Our target was a DUF493 domain-containing protein from Bacteroidota, possibly just one domain of it: MQKENKDPYSNLKTRLAETNDWPSQYLYKFIYLSNPSNIEKLKDIFKPTDAKFNIKNSKNNKYTSVSVRITAKNPDLVIRYYKKVNEQIENVILL

Our starting binder was an antibody Fv: VH: EVTLKESGPALVKPTQTLTLTCTFSGFSEPSDEVLIGWIRQPPGKALEWLANIIRFGLAYYNPSLKNRLTISKDTSKNQVVLTMTNMDPVDTATYYCARIHMPWLDVWGQGTMVTVSS VL: DIQMTQSPSSLSASVGDRVTITCLASEDILVFLAWYQQKPGKAPKLLIYAADDLQSGVPSRFSGSGSGTDYTLTISSLQPEDFATYYCQQVYKYPWTFGGGTKVEIK

The site centred on the target's strands and neighbouring loops, where hydrophobic residues such as Ile31, Ile93 and Leu95 lay alongside Tyr63, Lys29 and Lys62. Target residues carry no prefix, while H: and L: mark the antibody's heavy and light chains, each numbered sequentially.

At the start, CDR-H2 covered Leu12, Tyr26, Leu27 and Leu95, and CDR-H3 met Ile31 and Tyr63. The light chain packed around Ile93 and made salt bridges to Lys62. All the structures and outcomes here were computed, so experiments might tell a different story.

## Candidate 1: L:Phe32

We began in CDR-L1 with L:phenylalanine 32 to isoleucine, which gave essentially no change in predicted affinity. The ring had rested against Ile31, Tyr63 and Ile93, whereas isoleucine only grazed Leu33. H:Trp104 also lost its hydrogen bond to Tyr63, but H:Pro103 picked up Ile93, which may have compensated. We kept the phenylalanine.

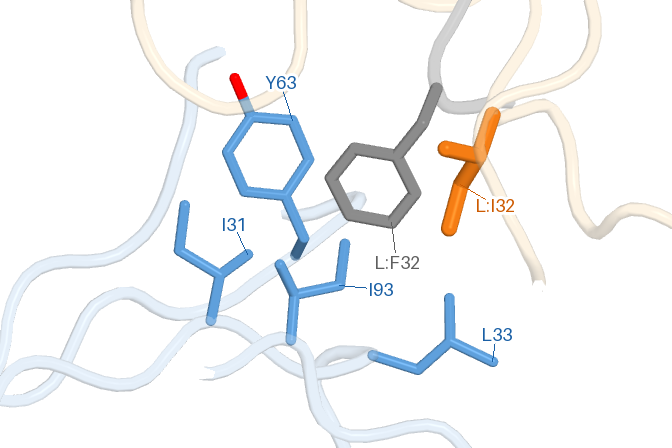
L:phenylalanine 32 (gray) to isoleucine (orange), with target residues Ile31, Leu33, Tyr63 and Ile93 in blue. Dashes in these pictures mark polar contacts in a single prediction; some don't hold up in repeat predictions, and the text doesn't count them.

## Candidate 2: H:Met102

With H:methionine 102 to glutamate, in CDR-H3, binding was predicted to be favoured. Methionine had only brushed the target. Glutamate formed a salt bridge with Lys29 and a hydrogen bond to Ser65, while H:Arg55 stopped leaning on Lys29. A carboxylate probably suited these polar neighbours better than a thioether did, and the edit entered the working design.

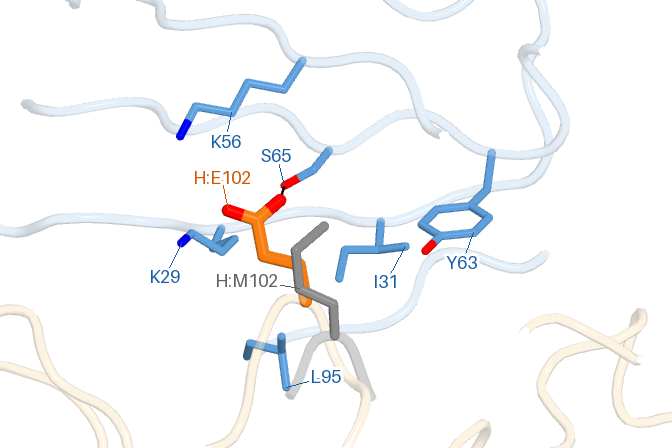
H:methionine 102 to glutamate, with target Lys29, Ile31, Tyr63 and Ser65.

## Candidate 3: L:Phe32

The form carrying L:phenylalanine 32 to leucine performed worse than the working design in the predictions. Phenylalanine had by now been touching Ile31, Tyr32, Tyr63 and Ile93, and leucine held on to Tyr63 alone. Lost packing may have contributed, but isoleucine had shed contacts without penalty in the earlier background, so that was an incomplete explanation. We dropped the edit.

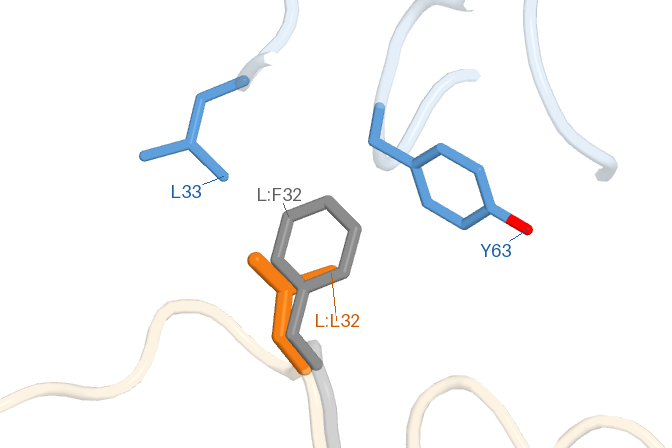
L:phenylalanine 32 to leucine, with target Leu33 and Tyr63 and the old binder overlaid on the new pose.

## Candidate 4: H:Leu58

In CDR-H2, H:leucine 58 to methionine left the computed affinity about where it was. Both side chains lay against Leu12, on a target helix. Methionine also reached Tyr82, and H:Arg55 returned to Lys29. One hydrophobic side chain apparently served as well as the other, and leucine stayed.

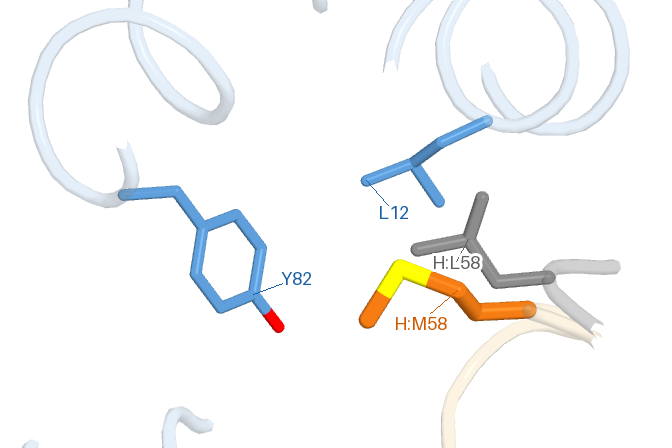
H:leucine 58 to methionine, with target Leu12 and Tyr82 and the old binder overlaid on the new pose.

## Candidate 5: L:Phe32

Under L:phenylalanine 32 to tyrosine, the modelled interaction was disfavoured. Tyrosine made a hydrogen bond to the backbone of Leu33 and retained Tyr63 and Ile93, but let go of Ile31 and Tyr32. A hydroxyl must shed water to enter an interface, and the new bond perhaps failed to repay that cost. Phenylalanine remained.

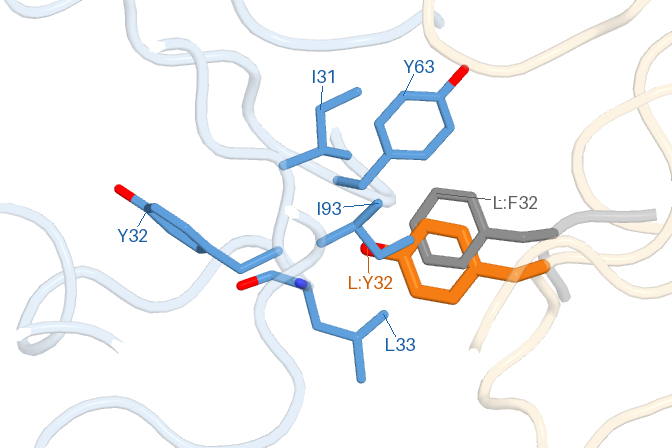
L:phenylalanine 32 to tyrosine, among target Ile31, Tyr32, Leu33, Tyr63 and Ile93.

## Candidate 6: H:Glu102

Next came H:glutamate 102 to lysine, which was predicted to bind far worse than the working design. Glutamate had engaged Lys29 and Ser65, but the lysine form could not be placed reliably, leaving us no new contacts to read. Repulsion from Lys29 was a reasonable guess. We kept glutamate.

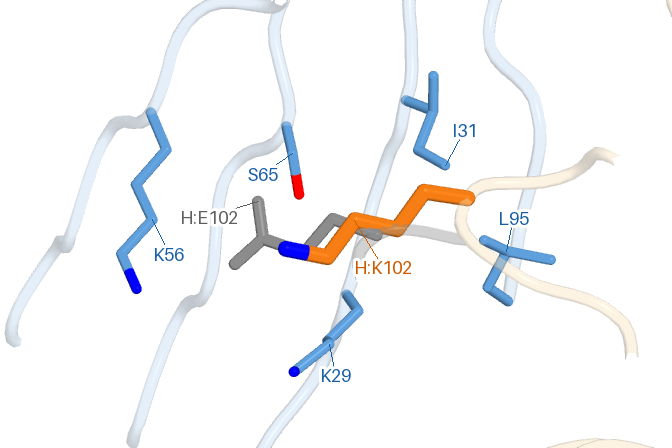
H:glutamate 102 to lysine, with target Lys29, Ile31, Lys56 and Ser65.

## Candidate 7: L:Leu30

Changing L:leucine 30 to tyrosine, in CDR-L1, made no real difference to predicted affinity. Leucine had contacted Leu33 and Asn91, while tyrosine kept only Leu33, and H:Arg55 lost its packing against Leu27. The position seemed to accept a ring without profiting from it, so leucine stayed.

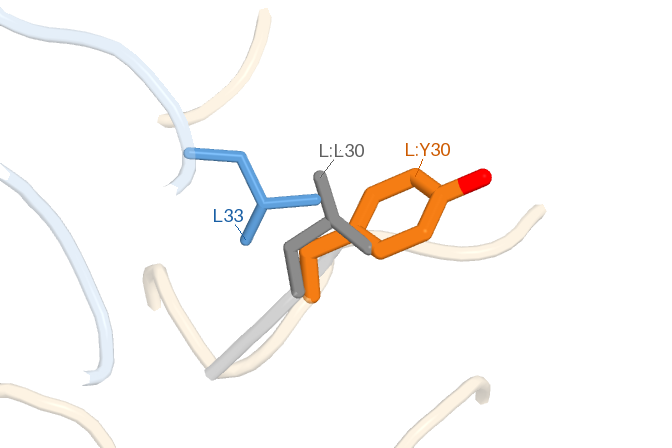
L:leucine 30 to tyrosine, with target Leu33 and the old binder overlaid on the new pose.

## Candidate 8: L:Trp96

With L:tryptophan 96 to arginine, in CDR-L3, the computed interaction was favoured. Tryptophan had made no consistent contact with the target, and arginine merely skimmed Ile93, so direct contacts did not explain the gain.

The effect may have been indirect. H:Glu102 gave up Lys29 and Ser65 and instead settled against Tyr63, with a hydrogen bond to it. The design could therefore improve even as that salt bridge disappeared. We carried arginine forward.

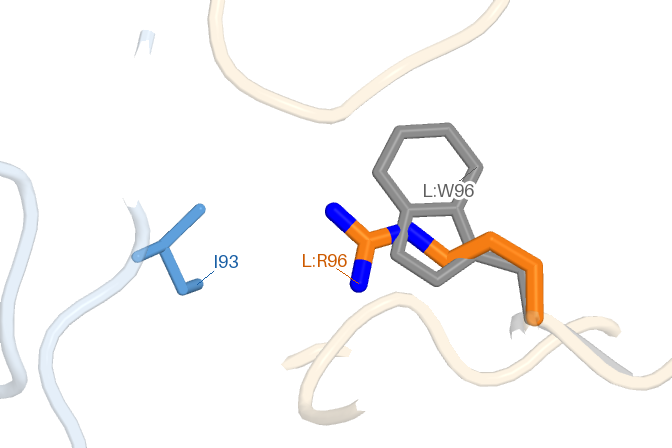
L:tryptophan 96 to arginine, with target Ile93 and the old binder overlaid on the new pose.

## Candidate 9: H:Trp104

Back in CDR-H3, H:tryptophan 104 to tyrosine performed far worse than the working design in the predictions. Tryptophan had offered Tyr63 both packing and a hydrogen bond, whereas tyrosine found no lasting partner. The pose shifted and H:Glu102 lost Tyr63 too, although H:Tyr61 gained a contact with Lys6. The larger indole probably anchored this loop, and we retained it.

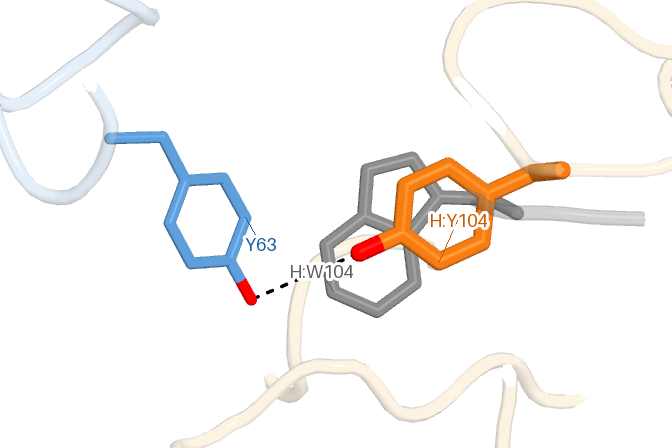
H:tryptophan 104 to tyrosine, with target Tyr63.

## Candidate 10: H:Ile54

The CDR-H2 edit H:isoleucine 54 to leucine brought a gain in predicted affinity. Both isomers sat against Leu95, but the binder repositioned. H:Asp32 now met Arg15 in a salt bridge, and H:Arg55 gained a hydrogen bond to the backbone of Leu27. Meanwhile L:Leu30 left Asn91, and L:Phe32 left Tyr32.

Moving the side chain's branch point may have allowed a better overall fit, with the benefit arising away from the edit. Leucine joined the working design.

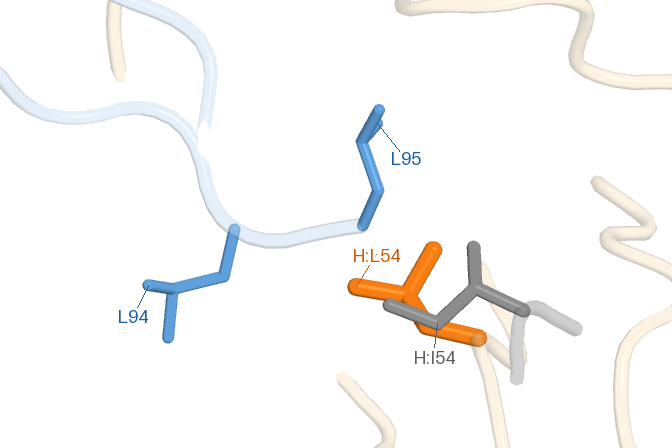
H:isoleucine 54 to leucine, with target Leu94 and Leu95.

## Candidate 11: H:Tyr60

Further along CDR-H2, H:tyrosine 60 to threonine was predicted to disfavour binding. The ring had lain against Pro8, and the shorter threonine made no stable contact. The salt bridge from H:Asp32 to Arg15 also went, and packing gained elsewhere at Leu27, Ile31 and Asn91 apparently did not make up the difference. Tyrosine stayed.

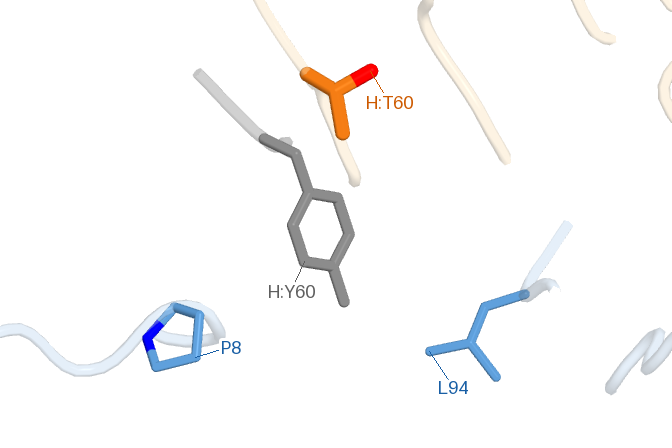
H:tyrosine 60 to threonine, with target Pro8 and Leu94.

## Candidate 12: H:Tyr60

At the same position, H:tyrosine 60 to phenylalanine was modelled as on a par with the working design. Phenylalanine preserved the Pro8 contact, and both it and H:Leu54 reached Leu94. Aromatic faces often pack well on proline, and these two candidates suggested that the ring mattered while the hydroxyl was dispensable. With no clear gain, we kept tyrosine.

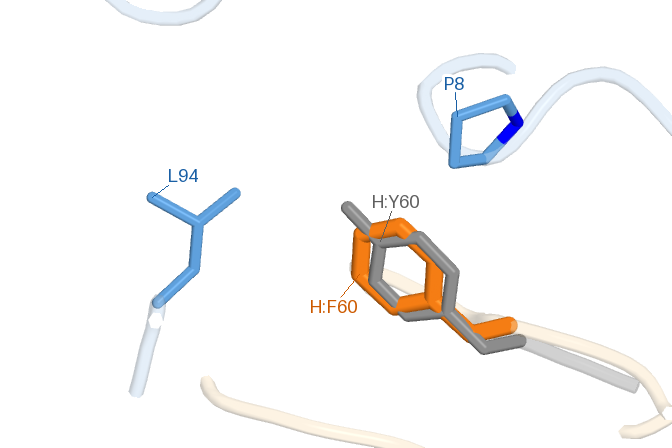
H:tyrosine 60 to phenylalanine, with target Pro8 and Leu94.

## Candidate 13: H:Leu35

In CDR-H1, H:leucine 35 to tryptophan produced a large loss in predicted affinity. Leucine had touched Leu95, and tryptophan reached Lys29 as well. The binder moved, adding CDR-H2 contacts with Leu12, Asn20 and Leu27 but separating H:Asp32 from Arg15. The indole was probably too bulky for the previous fit, and we set it aside.

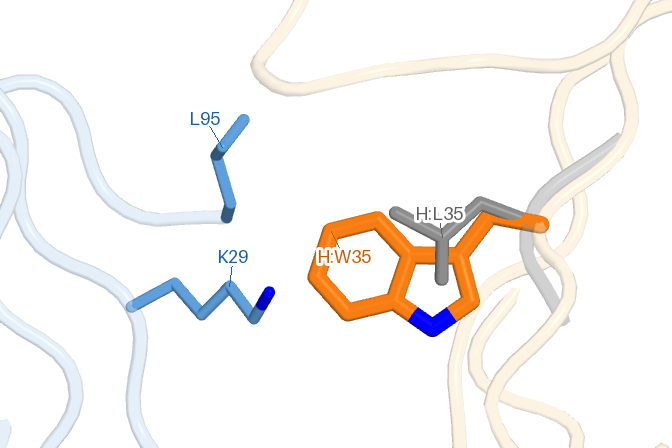
H:leucine 35 to tryptophan, with target Lys29 and Leu95 and the old binder overlaid on the new pose.

## Candidate 14: L:Val91

Under L:valine 91 to tyrosine, in CDR-L3, modelled binding was largely unaffected. Neither side chain did more than brush Ile93. Elsewhere, CDR-H3 lost its hydrogen bonds to Tyr63, and H:Pro103 gained Ile31 as L:Phe32 lost it. CDR-L1 recovered Tyr32 and Asn91. These changes may have cancelled out, and valine remained.

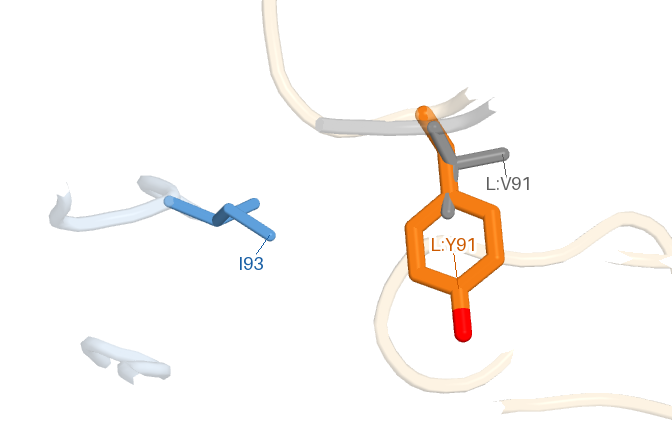
L:valine 91 to tyrosine, with target Ile93.

## Candidate 15: H:Glu102

The form with H:glutamate 102 to tyrosine was computed to bind far worse than the working design. Glutamate had lain against Ile31 and Tyr63, hydrogen bonding to the latter, while tyrosine retained only Ile31. H:Trp104 lost its bond to Tyr63, H:Leu35 left Leu95 and H:Phe56 left Leu16, though L:Ala50 gained packing against Lys62.

The previous candidate had lost the same hydrogen bonds at little cost, so the added bulk or the missing charge seemed a likelier cause. Glutamate stayed.

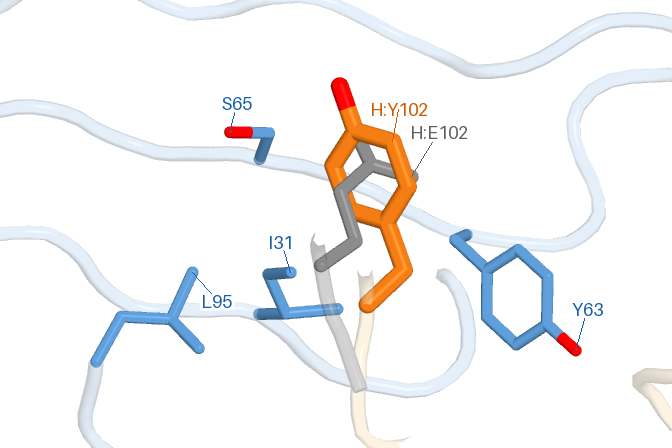
H:glutamate 102 to tyrosine, with target Ile31, Tyr63, Ser65 and Leu95.

## What the predictions favoured

The best design overall was candidate 10, predicted to bind far better than the start. It combined H:methionine 102 to glutamate, L:tryptophan 96 to arginine and H:isoleucine 54 to leucine.

Its sequence was: VH: EVTLKESGPALVKPTQTLTLTCTFSGFSEPSDEVLIGWIRQPPGKALEWLANILRFGLAYYNPSLKNRLTISKDTSKNQVVLTMTNMDPVDTATYYCARIHEPWLDVWGQGTMVTVSS VL: DIQMTQSPSSLSASVGDRVTITCLASEDILVFLAWYQQKPGKAPKLLIYAADDLQSGVPSRFSGSGSGTDYTLTISSLQPEDFATYYCQQVYKYPRTFGGGTKVEIK

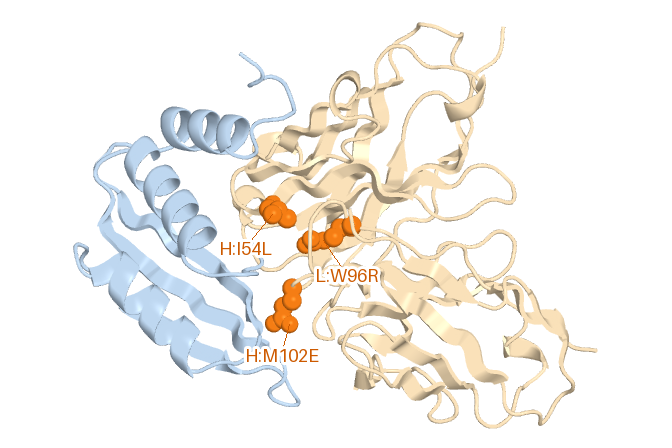
The final complex, with the target pale blue, the binder pale orange and the side chains that differ from the start as orange spheres.

So what did this target want? Around Tyr63 and Ile31, the predictions favoured the large indole of H:Trp104, the acidic H:Glu102 and the plain ring of L:Phe32, although isoleucine matched that ring in the starting background. Beside Leu95 they favoured the medium-sized aliphatic H:Leu35 and H:Leu54, and against Pro8 an aromatic ring such as H:Tyr60. L:Arg96 was preferred to tryptophan, probably for indirect reasons.

The modelled interface also paired H:Asp32 with Arg15, and L:Asp52 and L:Asp53 with Lys62, while H:Phe56 covered Leu12, Leu16 and Tyr26. No edit tested those positions directly. The substitutions at H:Leu58, L:Leu30 and L:Val91 were tolerated without benefit.

The predictions counted against leucine or tyrosine in place of L:Phe32, and against threonine in place of H:Tyr60. Above all, they favoured avoiding lysine or tyrosine at H:Glu102, the smaller tyrosine ring at H:Trp104, and the bulk of tryptophan at H:Leu35.